Scientist: Which surface of ribosomal silencing factor RsfS does this nanobody cover?

The target sequence is: MGENNPELVASKELVNTIVEGIQEKKGANITILDLRKIENMIAEYFVICDGDSNVHVDALSDSVEEVVRRDAGEKPFHVEGKQNAEWILLDYMNVVVHVFQKQVRNYYNLEELWADAGRTDIENLF

The starting nanobody is: QVQLVESGGGLVQAGGSLRLSCAASGFTFRDSNVAWFRRAPGKEREFVAAIHTLIGKATYADSVKGRFTISRDHAKNTVSLQMNSLRPEDTAVYYCAATERRDIDIYSEDEYDYWGQGTRVTVSA

Modelled complex:
Amino acid sequence: MGENNPELVASKELVNTIVEGIQEKKGANITILDLRKIENMIAEYFVICDGDSNVHVDALSDSVEEVVRRDAGEKPFHVEGKQNAEWILLDYMNVVVHVFQKQVRNYYNLEELWADAGRTDIENLF
Amino acid sequence: QVQLVESGGGLVQAGGSLRLSCAASGFTFRDSNVAWFRRAPGKEREFVAAIHTLIGKATYADSVKGRFTISRDHAKNTVSLQMNSLRPEDTAVYYCAATERRDIDIYSEDEYDYWGQGTRVTVSA
């Protein structure tokens, strides 16, 4: 029933396309947080991954933007953090992508902060 | 035009609770750093708590940790400060402050672009 909602299908398709963009540049430890049951959350999903360095994080964010634009026809509402590339945020409204350097990811620990979210971990393809 | 308006201040006995609210107009707390600062009589304004509204991460001054909770309500476009176990030293004017800039020193009042007029909290012994 909820699975046939056109808006939900679009968000899940966007998440899948984002994951493809991360995988294209070997982003690691991809985690999807389903936030839809959490009160007062702005987004439906967080997609979280990490890279080895600020250069890798920047390349991951560029790949996500390119792949999502190419394959889903979507452009982020807002992009933050590219100057330092320690944590780049791509805001697609219903889906927010977080590309972290690993130690910065561990500091923010969004997975523990939102432990009540539905969690899916994607195995690395490399 | 951006406005931040605090409410919920008042007089309360030590050990009591108050809930402060900060409502925004002309500004949406979607991806913002929002903080509460306070100024006690004769003292400089000091950091109390901040929240990153998109990710929901909250940070507290040591003096209020465990007693105060900052939260966001996106439907009402408000940020709230629940203050429990109040002490006379919590007596102050409390200010809401906000910025859309993400990479800031959350403890520094100079980082915040928008400020409310403040709401007075008095905690009697």

Colleague: It covers a face of strands and the neighboring loops and helices. The structures are predicted, and every effect on binding is a computed judgment, not a measurement. Positions run sequentially along each chain, without antibody numbering.

Scientist: What does G to T at position 56, in CDR2, do?

Colleague: The mutant underperforms badly in silico. G56 only grazes target L113 and W114, and with threonine the nanobody cannot be placed reliably. The loop may need glycine's small size or backbone freedom.

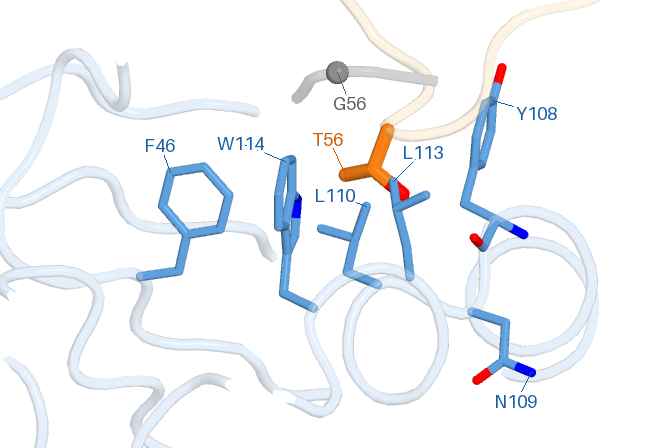
G to T at position 56, overlaid on the parent's pose, with the old residue gray, the new orange, and target residues including L113 and W114 blue. Here and below, any dashes link polar atoms that lie close in one sampled model; a bond that most other predictions lack is treated as absent in the text.

Scientist: And R to V at position 102, in CDR3?

Colleague: The modelled interaction gets much stronger, and this becomes the parent for further edits. Valine loses arginine's hydrogen bond to the target's W87 backbone but still lies against E80 and W87, while binder D31 gains a hydrogen bond to target H78. A compact hydrophobic residue may let the loops settle better.

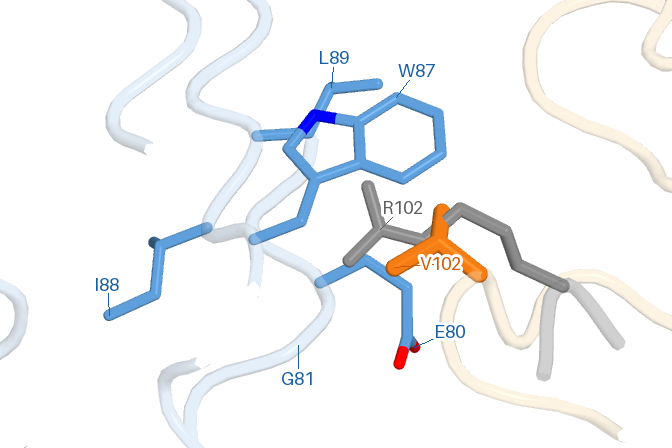
R to V at position 102, beside target E80 and W87.

Scientist: What about R to G at position 30, in CDR1?

Colleague: That is expected to hurt greatly. Arginine touches target I42 and M93, forms a salt bridge with D91 and hydrogen-bonds to the M93 backbone. Glycine keeps none of this, which probably explains the drop.

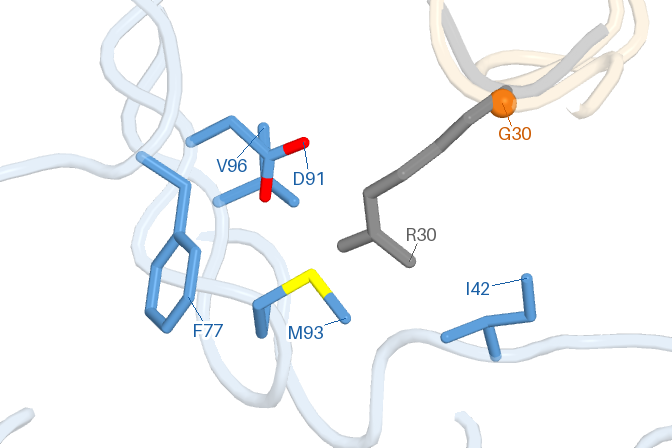
R to G at position 30, near target I42, D91 and M93.

Scientist: And R to M at position 30?

Colleague: The calculation strongly disfavors it too, and no dependable binding arrangement emerges. Methionine has length but lacks arginine's charge and hydrogen-bond donors, so bulk alone seems insufficient.

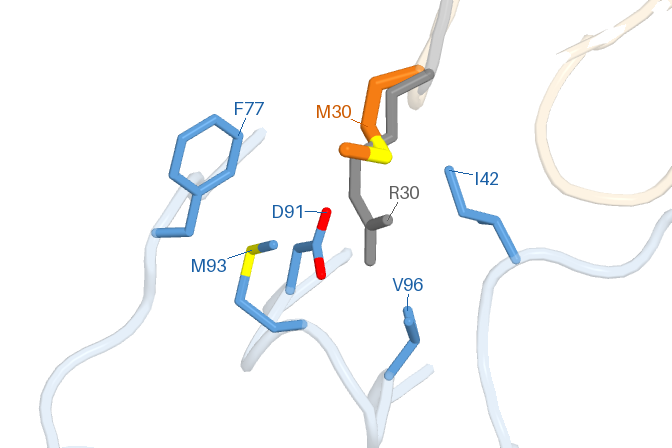
R to M at position 30, overlaid on the parent's pose near target D91 and M93.

Scientist: How about D to T at position 31, in CDR1, with V to R at position 102?

Colleague: The pair underperforms by a wide margin in silico. T31 touches target H78 without aspartate's hydrogen bond. R102 makes a salt bridge with target E80, but binder H52, L54 and I55 each lose an aromatic partner. This mutant alone cannot apportion the blame.

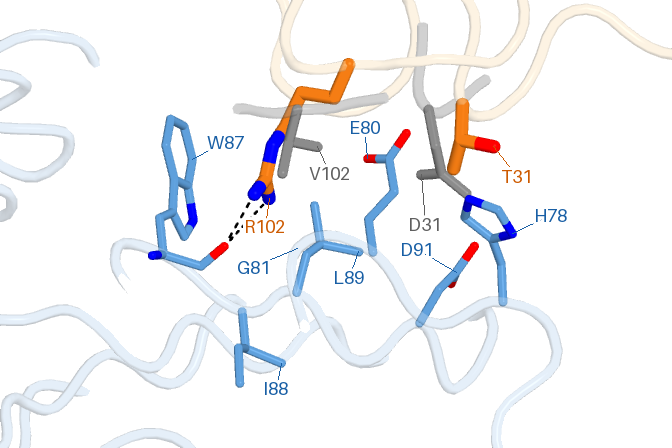
D to T at position 31 and V to R at position 102, near target H78, E80 and W87.

Scientist: What happens with K to F at position 57, in CDR2?

Colleague: It outperforms the parent in silico and is carried forward alongside V102. Lysine rests against target Y107 and Y108; phenylalanine keeps both and reaches L113. An uncharged ring plausibly suits this hydrophobic helical patch better.

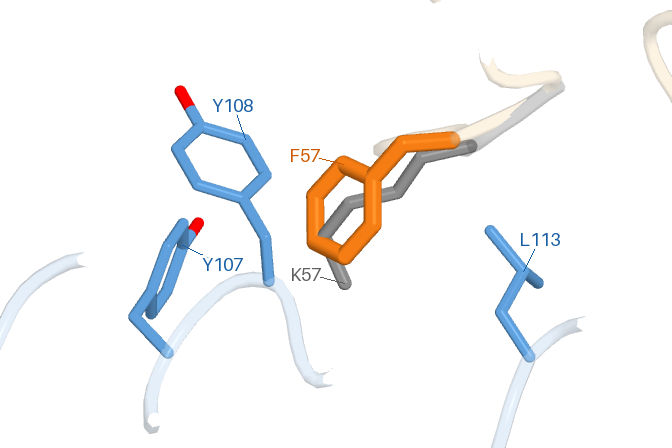
K to F at position 57, beside target Y107, Y108 and L113.

Scientist: And D to Y at position 31?

Colleague: The prediction is essentially unchanged, so the parent stays. Tyrosine still touches target H78 but loses the hydrogen bond, along with aspartate's like-charge approach to target D91. Those changes may offset each other.

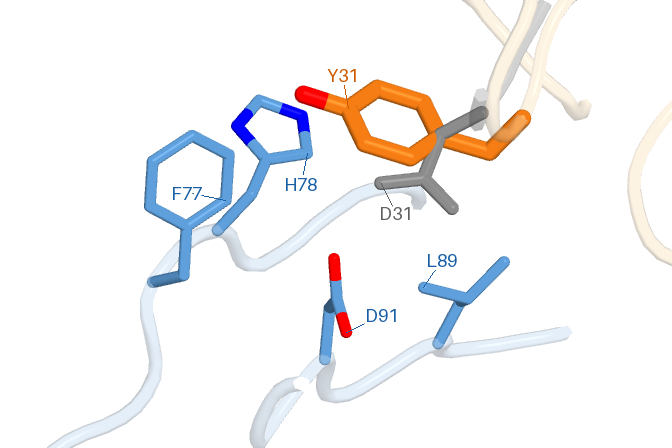
D to Y at position 31, near target H78 and D91.

Scientist: What of D to S at position 103, in CDR3?

Colleague: The modelled interaction gets much weaker. Aspartate hydrogen-bonds to target N84, despite the negative E86 nearby. That bond may steady the loop, but the mutant's placement is too uncertain to tell.

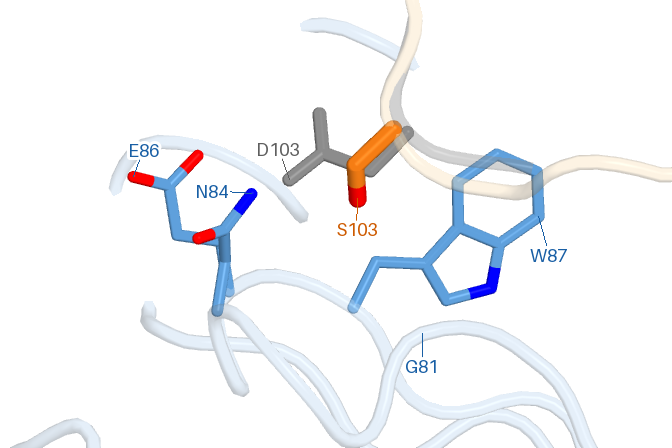
D to S at position 103, overlaid on the parent's pose near target N84 and E86.

Scientist: And R to E at position 101, in the same loop?

Colleague: It is expected to hurt. Arginine only brushes target E80, whereas glutamate puts a like charge beside it. Repulsion could shift the loops, consistent with binder D31 losing target H78.

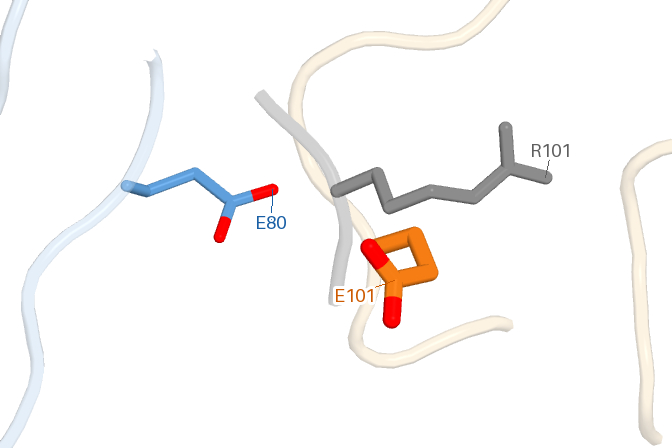
R to E at position 101, beside target E80.

Scientist: How does I to L at position 55, in CDR2, fare?

Colleague: It is strongly disfavored by the calculation. Leucine keeps target F46 and W87 and the backbone hydrogen bond to W114, but trades Y108 and L110 for H98. Binder F57 also loses target Y107. This hydrophobic site appears sensitive to where the side chain branches.

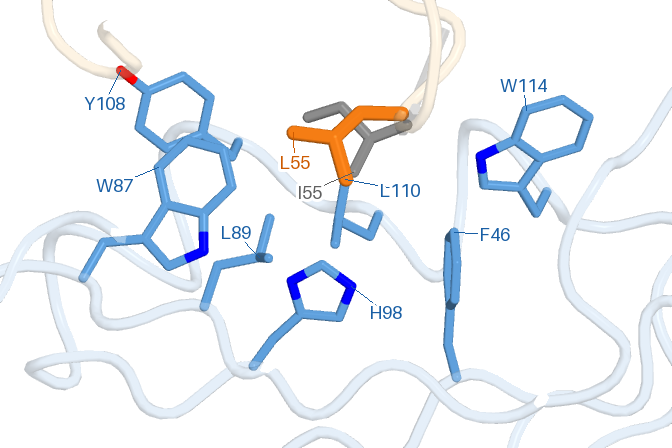
I to L at position 55, among target F46, W87, H98, Y108 and L110.

Scientist: What about E to P at position 109, in CDR3?

Colleague: It performs about level with the parent in silico and is not kept. Neither residue holds a lasting contact with the target, which probably explains the tolerance.

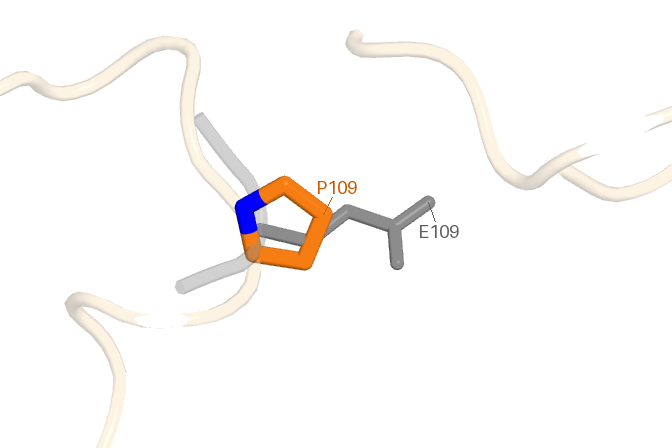
E to P at position 109, with no target residue close enough to draw.

Scientist: And V to R at position 102 alone?

Colleague: The modelled interaction becomes far weaker. Arginine hydrogen-bonds to the backbone of target E80 and W87 but loses valine's contact with L89. Binder D31 and H52 also lose target H78 and W87, respectively. Those polar bonds apparently cannot repay the disturbed packing.

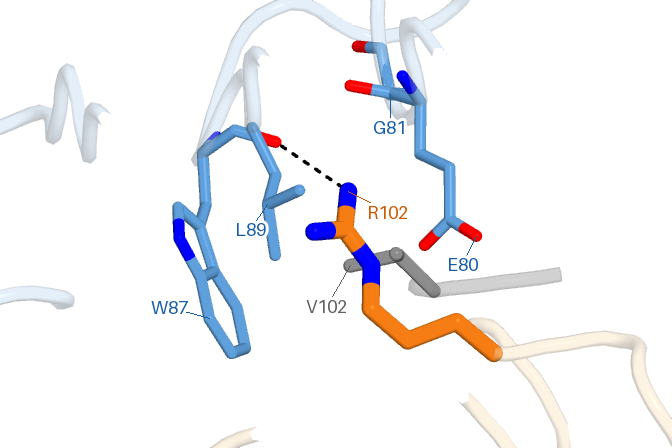
V to R at position 102, near target E80, W87 and L89.

Scientist: What does D to Y at position 103 do?

Colleague: It underperforms heavily in silico. Tyrosine gives up the hydrogen bond to target N84 to engage E86, and binder D31, H52 and L54 lose contacts. Taken with serine, this suggests aspartate's particular size and charge fit here.

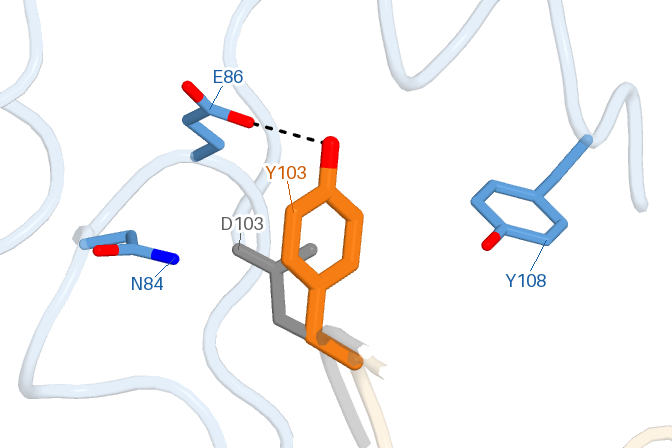
D to Y at position 103, beside target N84 and E86.

Scientist: And F to R at position 57?

Colleague: The calculation disfavors it. Arginine touches target Y108 and hydrogen-bonds to its backbone but gives up Y107 and L113. As with lysine, a charged chain seems to cover this patch less well than a ring.

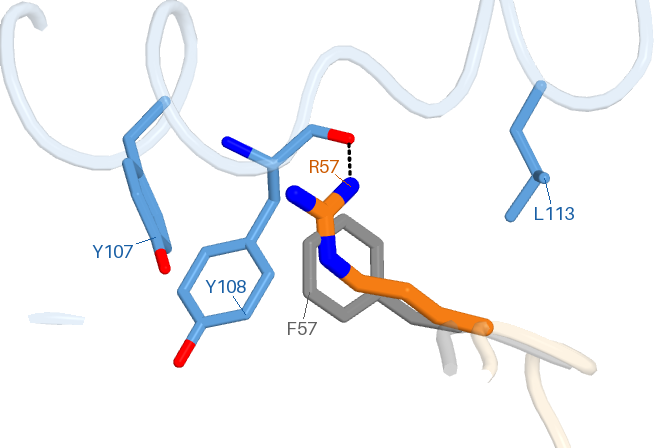
F to R at position 57, beside target Y107, Y108 and L113.

Scientist: How about D to P at position 31?

Colleague: That is expected to hurt a great deal. Proline loses aspartate's contacts with target H78 and D91, and binder L54 leaves target F46 and V96. Since tyrosine is tolerated, proline's backbone constraint is a likelier cause than the missing hydrogen bond.

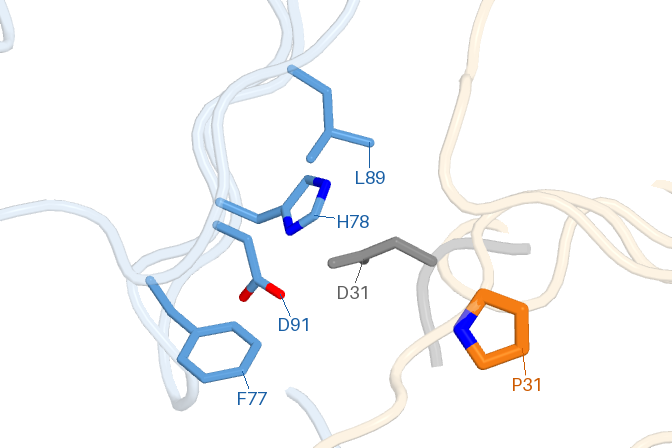
D to P at position 31, near target H78 and D91.

Scientist: And R to L at position 30 with R to H at position 101?

Colleague: Together they make the modelled interaction much weaker. H101 gains a hydrogen bond to target E80, but L30 keeps only target I42, losing D91 and M93. The other position 30 mutants point toward that loss, though these edits are not separated.

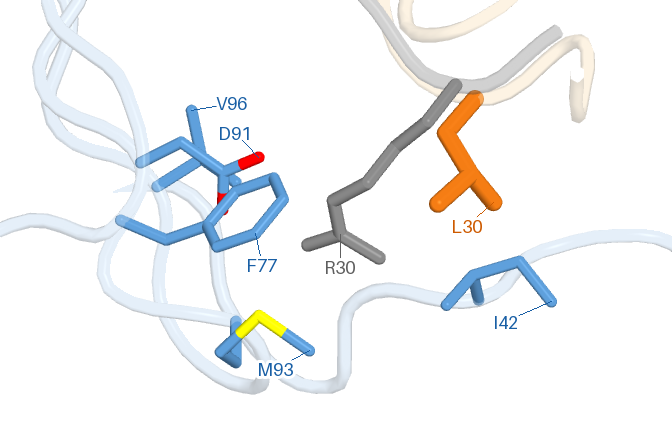
R to L at position 30, near target I42, D91 and M93.

Scientist: What about I to L at position 55 with F to R at position 57?

Colleague: This mutant underperforms severely in silico. The parent's I55 and F57 share the target's helical patch around Y108, but the mutant yields no trustworthy pose to compare. Each edit is also disfavored alone.

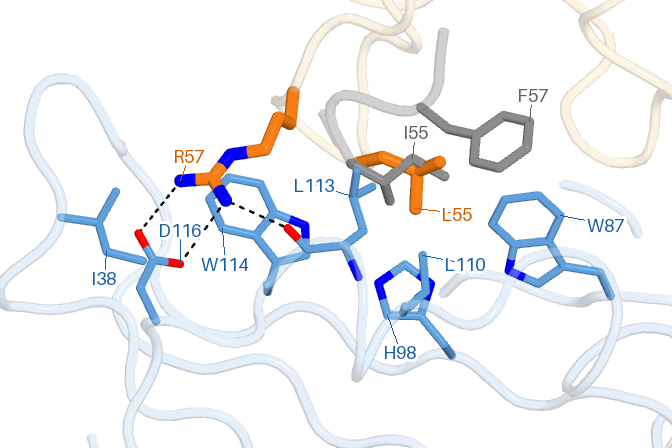
I to L at position 55 and F to R at position 57, overlaid on the parent's pose near target W87, L110 and L113.

Scientist: And D to T at position 31 with V to I at position 102?

Colleague: The pair is favored by the calculation and becomes the parent. T31 leaves target H78 for L89 and removes a negative charge beside D91. I102 keeps target E80 and W87 and adds G81, though it loses L89 and valine's backbone hydrogen bond. Less repulsion and snugger packing may both contribute; neither edit can be credited alone.

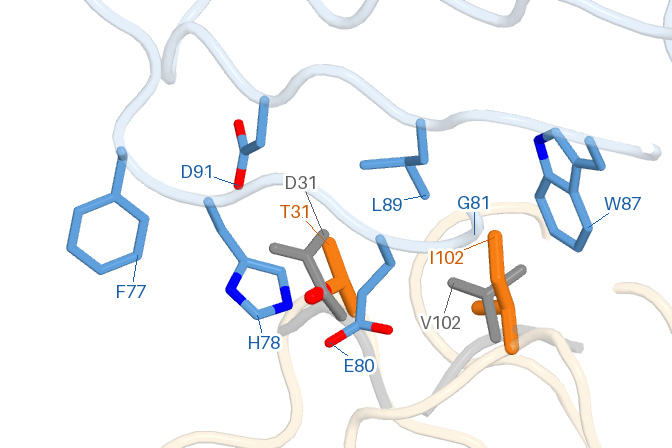
D to T at position 31 and V to I at position 102, near target G81, W87, L89 and D91.

Scientist: Which design comes out best overall?

Colleague: That one, carrying T31, F57 and I102. It far outperforms the start in silico, with a confidently predicted interface.

Its sequence is: QVQLVESGGGLVQAGGSLRLSCAASGFTFRTSNVAWFRRAPGKEREFVAAIHTLIGFATYADSVKGRFTISRDHAKNTVSLQMNSLRPEDTAVYYCAATERIDIDIYSEDEYDYWGQGTRVTVSA

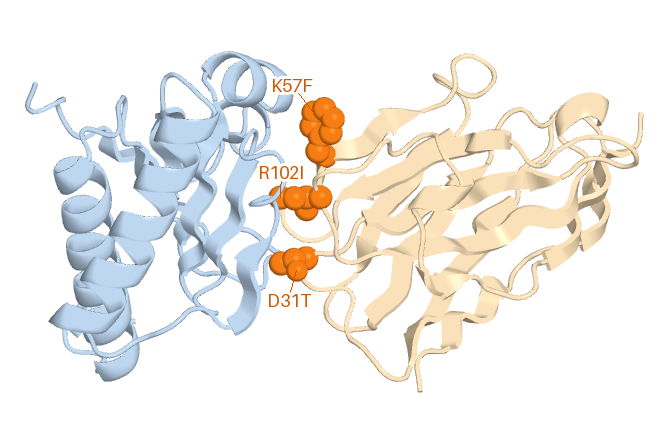
The final complex, with the target pale blue, the binder pale orange and side chains that differ from the start as orange spheres.

Scientist: So what does this target want from a binder?

Colleague: The predictions favor hydrophobic packing with a few polar anchors. In CDR1, they favor arginine at 30 against target D91 and M93. In CDR2, L54 and I55 cover the hydrophobic surface around target F46, position 56 stays glycine, and an aromatic ring at 57 spans target Y107, Y108 and L113. In CDR3, they favor aspartate at 103 beside target N84 and a branched hydrophobic residue at 102 against target W87, best as isoleucine paired with threonine at 31.

They disfavor replacing binder R30 or D103, along with proline at 31, leucine at 55, threonine at 56, glutamate at 101, and long positive side chains at 57 or 102, even when those add hydrogen bonds.